Substitutions in a nanobody directed at a clostridial DUF327 protein

The target is a DUF327 domain-containing protein from Clostridia. Its site is mostly helical, with aliphatic side chains lying among charged and polar ones.

Target sequence: MRVSLSPEFGLPKDLLIHKEQSGQKFSEQLNVAEKTHLKYQMDLEFNAINEIGQRLCKKMLLKDLKEYRQRIAEFLKICISQGFSFKENYFQTRYGRSKVLSMIKIVNQKLIDLAQELLLENRDSLKVMALVDEISGLLLDIYA

Starting nanobody (VHH) sequence: EVQLVESGGGLVQAGGSLRLSCVASGIDFENAVLAWYRQPPGNERDWVATIVRDVTAYADSVKGRFTVSRDNAKNTLYLQMNSLEPEDTATYYCWDDWNDIWGQGTLVTVSS

The two are predicted to dock like this:
Amino acid sequence: MRVSLSPEFGLPKDLLIHKEQSGQKFSEQLNVAEKTHLKYQMDLEFNAINEIGQRLCKKMLLKDLKEYRQRIAEFLKICISQGFSFKENYFQTRYGRSKVLSMIKIVNQKLIDLAQELLLENRDSLKVMALVDEISGLLLDIYA
Amino acid sequence: EVQLVESGGGLVQAGGSLRLSCVASGIDFENAVLAWYRQPPGNERDWVATIVRDVTAYADSVKGRFTVSRDNAKNTLYLQMNSLEPEDTATYYCWDDWNDIWGQGTLVTVSS
């Protein structure tokens, strides 16, 4: 079976279904060493995403946005599949899962706003910077 | 599954017009980053036009003659080609940038 990460802009459809078993029990069974390793991996990926975001602000190329979106989608897939085990029981609740899914939708919308801005002949570097900063803040709020 | 299906190609006299269609399925069409490319005989694929929501961009060679548009109700991307020249002869492809999905292509032949 092929895992599809995206018929939708920015996010695979299976990550948008909040009624599935988010926060799977096996993610709650990770020991302290495993949780520390996953957090370190997520920190590294977050930093990589931000480096691409800085390149977008400087070069403003649509091709760099594709890499940015793909890395964000992979990052968020891990956040959802692990049930955010790094944050104890927060995401075992329906409220917590719904809030995270809402933030993911906002990230997807801002990625589309970036694509639209980067297509303009007179693209506004301040608007690109603002969108990149907003995405970074949302990703941080999701996983930290 | 994502699918893109082009249609509307054919033989047309120089100075004429054609409208190409690309019907998309399995995507969030309204928010997709969609493009037209063309491959002239014996050459590589060249970018023609891109559309994101209502914002469009065109290659210099087609500006003023070609118009990209879409109908969200029909999940259909269009390329209106006017004032066609023999140099526009190519197989035209629809492309979904986010999914790296190409259509099968539709051949346009412009005779002098």

All structures and binding effects described here are predicted by computation, and none is measured. Residues are numbered sequentially along each chain, not by an antibody scheme.

In the starting complex, the binder's CDR2 lies against target Ile112, Gln116, Leu119 and Leu120, and its Arg53 forms a salt bridge with target Asp113. In CDR3, Trp98 rests against target Phe9 and Arg69, while Asp100 pairs with target Lys66. Each round makes substitutions in the best binder so far, the parent, and is compared with it.

In round 1, Asn99Tyr probably brings a loss in predicted affinity. Asn99, in CDR3, has no steady contact with the target, and the tyrosine variant cannot be placed with confidence. The contacts do not explain the loss, and the starting design remains the parent.

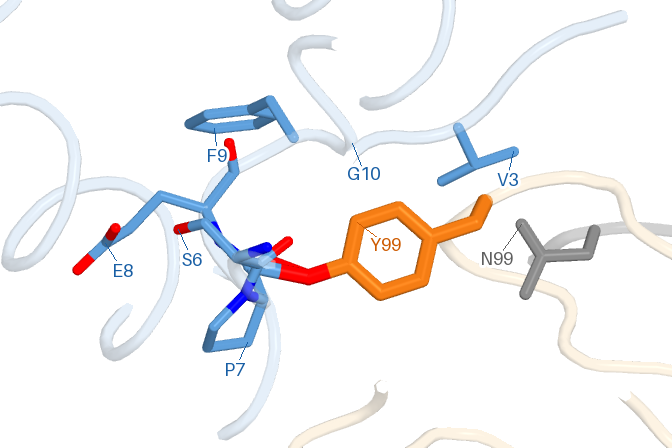
Asn99Tyr near target Pro7, Glu8 and Phe9, with the old side chain gray, the new one orange and target residues blue. Here and below, any dashes link polar atoms that lie close in one sampled model; the text follows the consensus of the predictions, so the two can differ.

In round 2, Val55Asn with Trp98Ile is predicted to weaken binding greatly. The parent's Val55 touches target Gln116, Leu119 and Leu120, and its Trp98 adds a backbone hydrogen bond to its packing against target Arg69. The variant has no reliable pose and is dropped. Either a polar amide beside the leucines or removal of the large ring could be responsible.

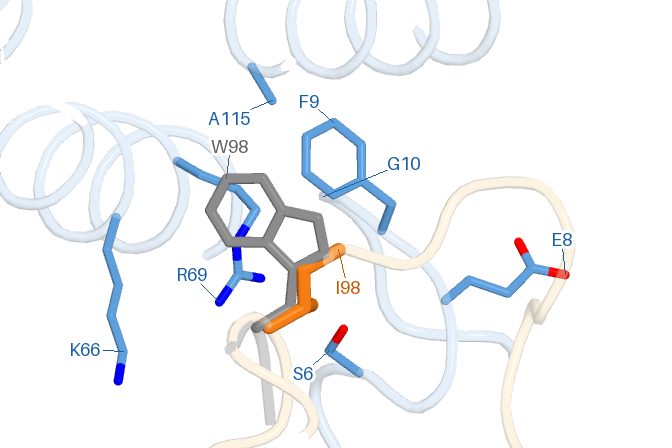
Trp98Ile, laid onto the parent's pose, near target Phe9, Lys66 and Arg69.

The round 3 variant, Asp28Ile with Asp97Ile, is modelled to bind far better. In CDR3, Asp97 only grazes target Lys66, whereas Ile97 packs against both Leu62 and Lys66, suggesting that this patch, including the lysine's hydrocarbon stem, suits a nonpolar partner. CDR1 position 28 has no steady contact before or after.

The pose shifts: binder Trp98 reaches target Ala115, and binder Arg53 trades packing against target Gln116 for a hydrogen bond to Gln109. The two substitutions cannot be credited separately, and both enter the new parent.

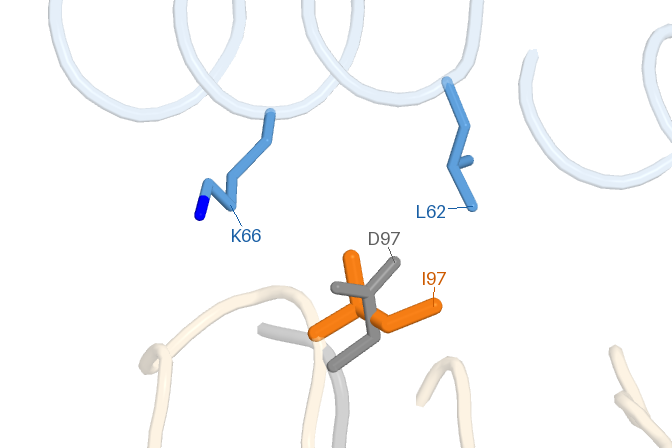
Asp97Ile beside target Leu62 and Lys66.

For Arg53Asn with Asp100Leu, in round 4, predicted affinity declines sharply. The parent's Arg53 contacts target Gln109, Ile112 and Asp113, and its Asp100 pairs with target Lys66. The substitutions remove the charges behind two salt bridges, a plausible reason why no dependable pose emerges. Neither is kept.

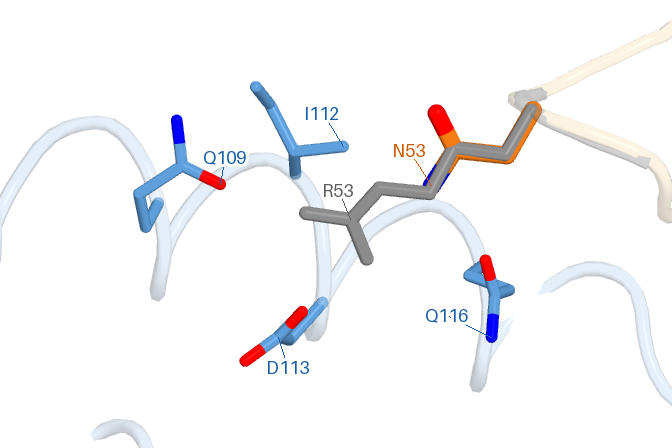
Arg53Asn, laid onto the parent's pose, near target Gln109, Ile112 and Asp113.

With Val55Gly and Ile97Val, in round 5, computed affinity falls steeply. Glycine removes the side chain that covers target Gln116, Leu119 and Leu120, and valine shortens the one against Leu62 and Lys66. Reduced packing at either patch may be the cause, although the variant's placement is uncertain. The parent stands.

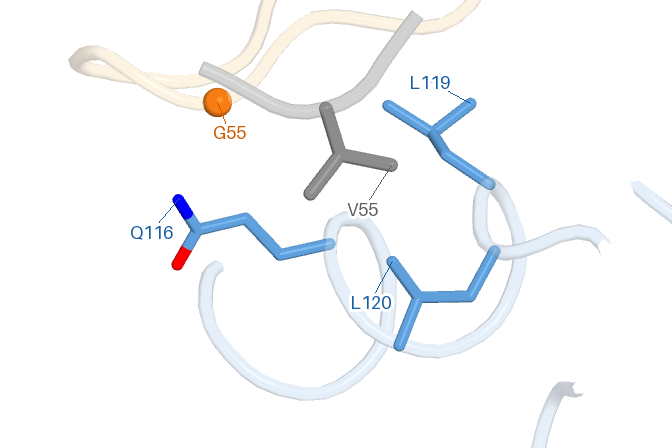
Val55Gly beside target Gln116, Leu119 and Leu120.

In round 6, Val33Leu with Val52Ala probably gives a gain in predicted affinity. In CDR1, Val33 scarcely reaches target Ala115, while the longer leucine packs against it. In CDR2, Ala52 gives up valine's contact with target Leu119, keeps Ala115 and Gln116, and adds a backbone hydrogen bond to Gln116.

As the pose shifts, binder Asp54 also hydrogen-bonds to target Gln116, while binder Asn31 loses its packing against target Ile112 and binder Arg53 its bond to target Gln109. Enlarging one side chain while shrinking the other may seat the helix better. Both substitutions are carried forward.

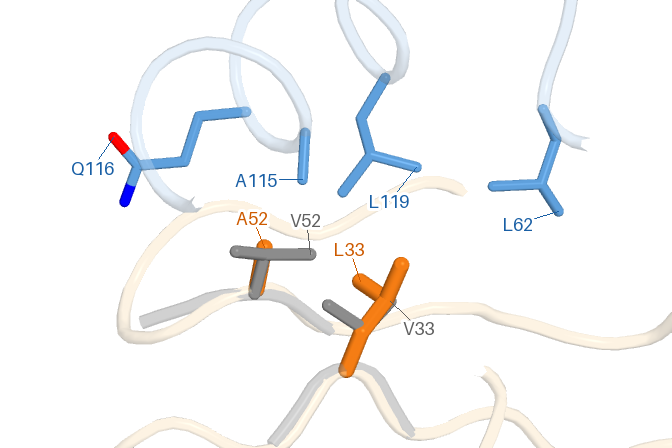
Val52Ala and Val33Leu near target Leu62, Ala115, Gln116 and Leu119, with the old binder laid onto the new pose.

In round 7, Leu33Glu is predicted to weaken binding severely. The parent's leucine sits against target Ala115, among nonpolar residues where a carboxylate would probably be costly to bury. No credible pose is found, and leucine stays.

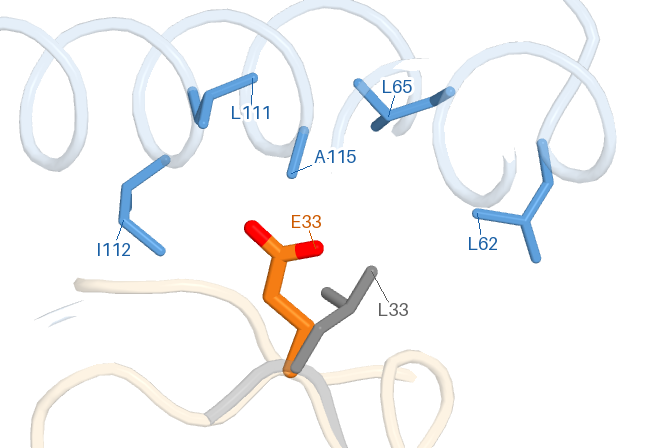
Leu33Glu, laid onto the parent's pose, near target Leu62, Ile112 and Ala115.

The round 8 variant, Asn31Ser with Asp100Ser, is modelled to bind about as well as the parent. Either residue at CDR1 position 31 only brushes target Asn108 and Ile112. Binder Ser100 replaces the salt bridge and packing at target Lys66 with a hydrogen bond, and binder Trp98 gains contact with that lysine, which together may compensate. The parent is retained.

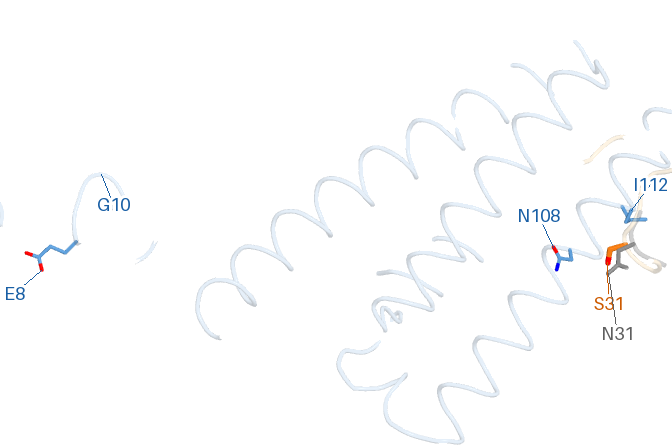
Asn31Ser near target Asn108 and Ile112.

For Ile27Arg with Ile51Trp, in round 9, predicted affinity holds roughly steady. CDR1 position 27 has no lasting target contact in either form, and CDR2 position 51 loses only a marginal one with target Leu119. Binder Arg53 gains a hydrogen bond to target Gln116, perhaps offsetting the packing that binder Ala52 loses against target Ala115 and Gln116. Neither substitution is adopted.

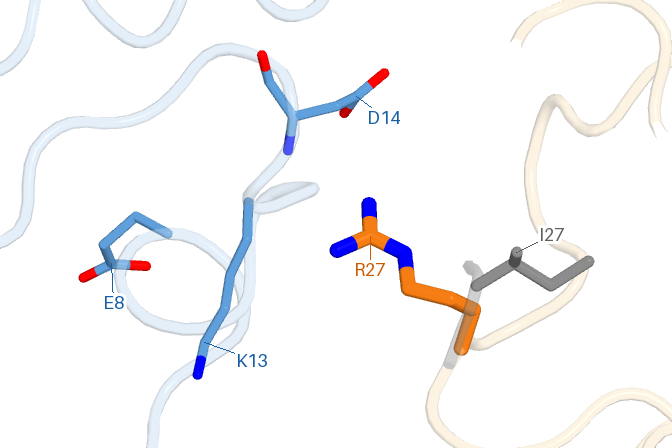
Ile27Arg with target Glu8, Lys13 and Asp14.

With Asp100Gln, in round 10, computed affinity falls a long way. Aspartate both packs against target Lys66 and pairs with its charge, whereas neutral glutamine hardly touches it. Since the serine variant is tolerated, the likely cost is the loss of any firm polar contact with the lysine, more than the loss of charge alone. Aspartate stays.

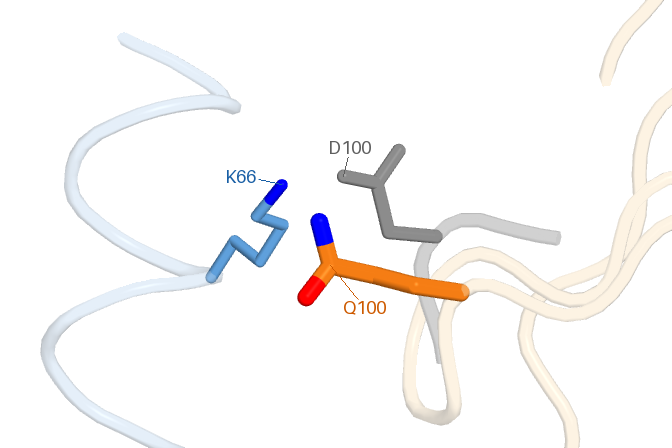
Asp100Gln beside target Lys66.

In round 11, Ala57Asn probably yields a gain in predicted affinity. Both residues at this CDR2 position lie against target Leu119, so the benefit may be indirect. Binder Ala52 gains packing against target Ile112, and binder Val55 against target Leu120. The Ala52 backbone hydrogen bond is lost, as is a salt bridge from framework Lys63 to target Glu121. This variant becomes the parent.

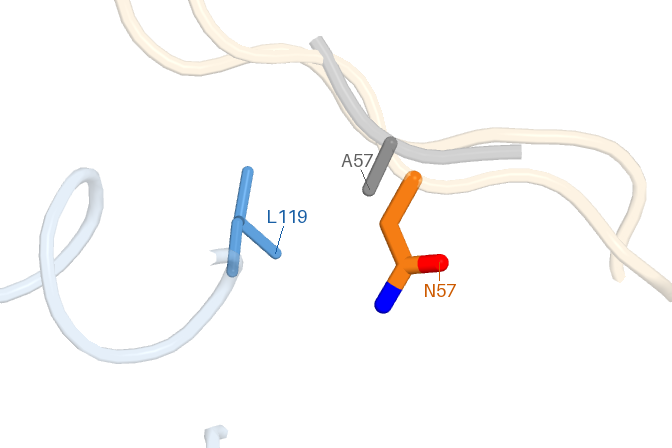
Ala57Asn beside target Leu119.

In round 12, Arg53Gln with Asp100Tyr is predicted to weaken binding greatly. As in round 4, the charged partners of target Asp113 and Lys66 are removed together, and the complex cannot be modelled reliably. This again suggests that at least one of those contacts matters, and the parent is unchanged.

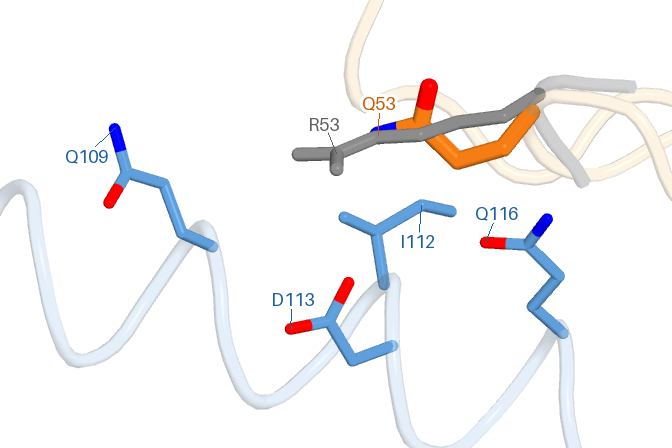
Arg53Gln, laid onto the parent's pose, near target Ile112 and Asp113.

The round 13 variant, Ala52Tyr, is modelled to bind far worse. The parent's alanine fits against target Ile112, Ala115 and Gln116, where there is probably no room for an aromatic ring. The variant has no well-defined pose and is discarded.

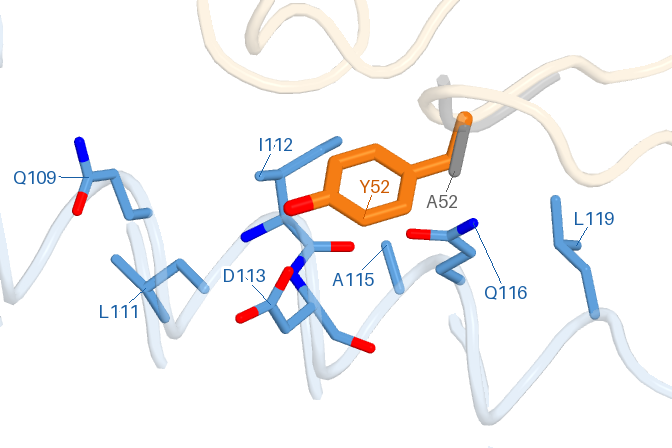
Ala52Tyr, laid onto the parent's pose, near target Ile112, Ala115 and Gln116.

For Asn57Trp, in round 14, predicted affinity declines steeply. Alanine and asparagine both fit against target Leu119 from this position, but tryptophan leaves the binder's placement in doubt, possibly because the indole is too bulky. Asparagine is kept.

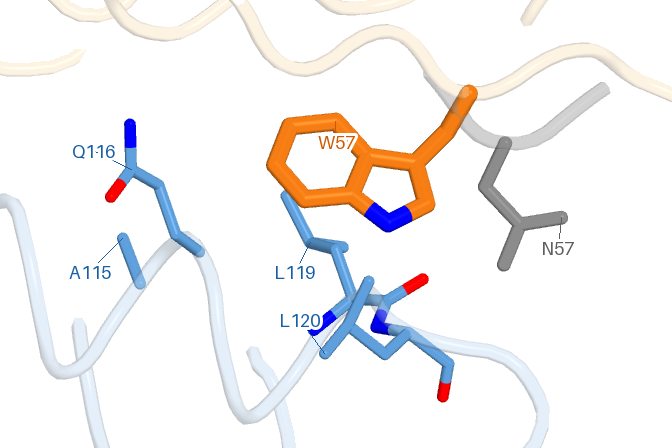
Asn57Trp near target Gln116, Leu119 and Leu120.

With Asp54Ile and Ile97Lys, in round 15, computed affinity falls sharply. In this parent, CDR2 Asp54 only skims target Gln116, while Ile97 rests against target Lys66. Repulsion between two lysines is a plausible cause, but no trustworthy pose is available, and Asp54Ile may contribute. Both are set aside.

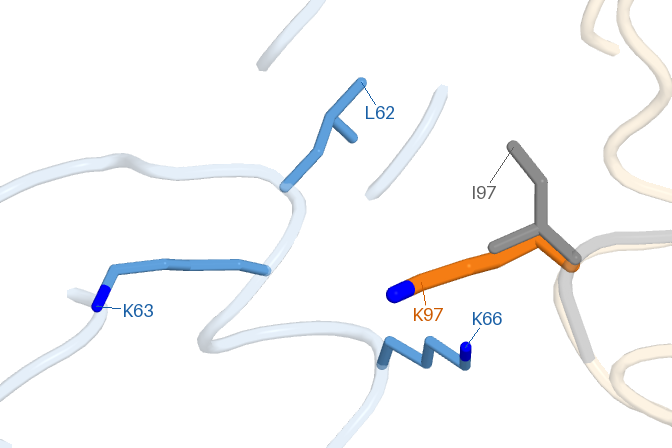
Ile97Lys, laid onto the parent's pose, near target Leu62, Lys63 and Lys66.

In round 16, Gly26Leu with Ala52Ser probably causes a large loss in predicted affinity. Serine brings a hydroxyl to the spot where alanine meets target Ile112, Ala115 and Gln116. Gly26 has no steady target contact, though replacing it could reshape CDR1. The pose is uncertain, the two effects cannot be separated, and the parent stands.

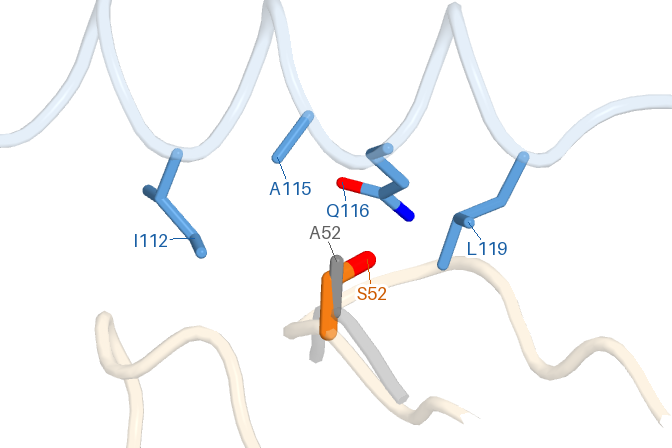
Ala52Ser, laid onto the parent's pose, near target Ile112, Ala115 and Gln116.

In round 17, Ile27Gly with Ile51Phe is predicted to weaken binding severely. Neither new residue holds a target contact, and of the old pair only Ile51 grazes target Leu119, yet the pose shifts. Binder Ile28, Ala52 and Val55 lose their packing against target Glu8, Ala115 and Leu119, respectively, while binder Trp95 gains target Leu62. The substitutions may act through loop shape, and neither is kept.

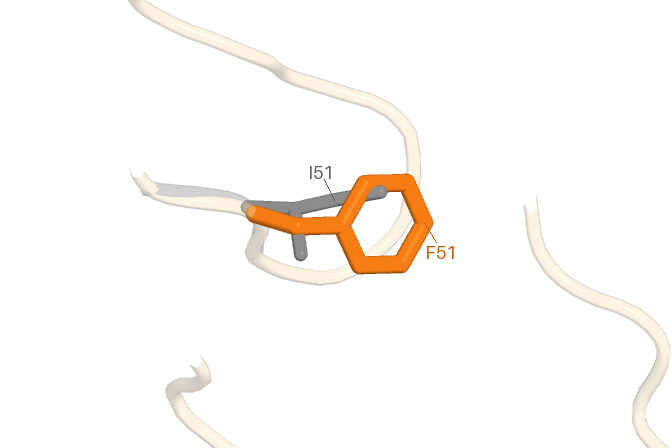
Ile51Phe, with the old binder laid onto the new pose and no target residue close enough to be drawn.

The round 18 variant, Leu33Ile with Asp100Asn, is modelled to bind far worse. The parent's Leu33 spans target Leu62, Ile112 and Ala115, whereas the β-branched isoleucine reaches only Ala115. Binder Asn100 has no steady hold on target Lys66. In the shifted pose, binder Ile28 also loses target Glu8, and binder Ala52 loses target Ile112 and Ala115. Either substitution could drive the decline, and both are rejected.

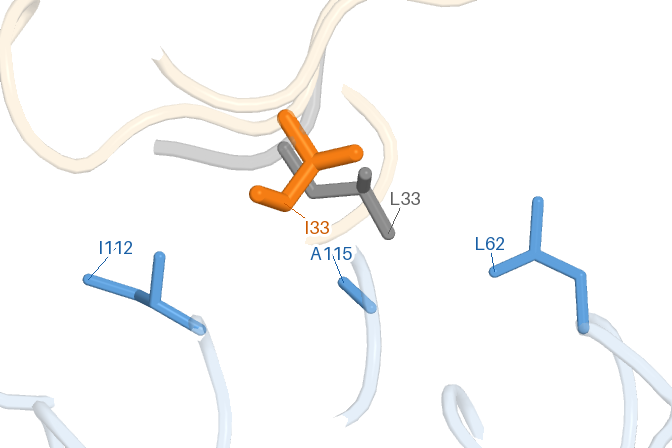
Leu33Ile beside target Leu62, Ile112 and Ala115.

The best design is the round 11 variant, carrying Asp28Ile, Val33Leu, Val52Ala, Ala57Asn and Asp97Ile. Its interface is modelled with confidence, and it is predicted to bind far better than the starting nanobody.

Final sequence: EVQLVESGGGLVQAGGSLRLSCVASGIIFENALLAWYRQPPGNERDWVATIARDVTNYADSVKGRFTVSRDNAKNTLYLQMNSLEPEDTATYYCWDIWNDIWGQGTLVTVSS

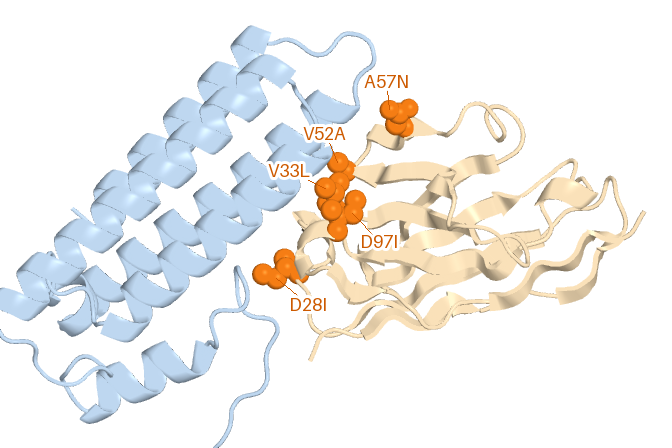
The whole final complex, with the target pale blue, the binder pale orange and side chains that differ from the start as orange spheres.

Against this target, the predictions favor a nonpolar center flanked by charge pairs. Binder Leu33 covers target Leu62, Ile112 and Ala115, with a small side chain, alanine, at binder position 52 close against the helix. The binder's large aromatic Trp98 contacts target Leu65, Arg69, Leu111, Ile112 and Ala115, and its compact Thr50, Val55 and Asn57 surround target Leu119. Isoleucines at binder positions 28 and 97, favored as a pair, meet target Glu8 and Lys66. At the edges, binder Arg53 pairs with target Asp113, and binder position 100 needs a polar partner for target Lys66: aspartate, or perhaps serine.

The predictions disfavor a carboxylate at binder position 33, large aromatic rings at 52 or 57, tyrosine at 99, and a residue at 100 that lets go of the lysine. On the weaker evidence of paired substitutions, they also argue against giving up the binder's Val55, Trp98 or Arg53, or placing a positive charge at position 97.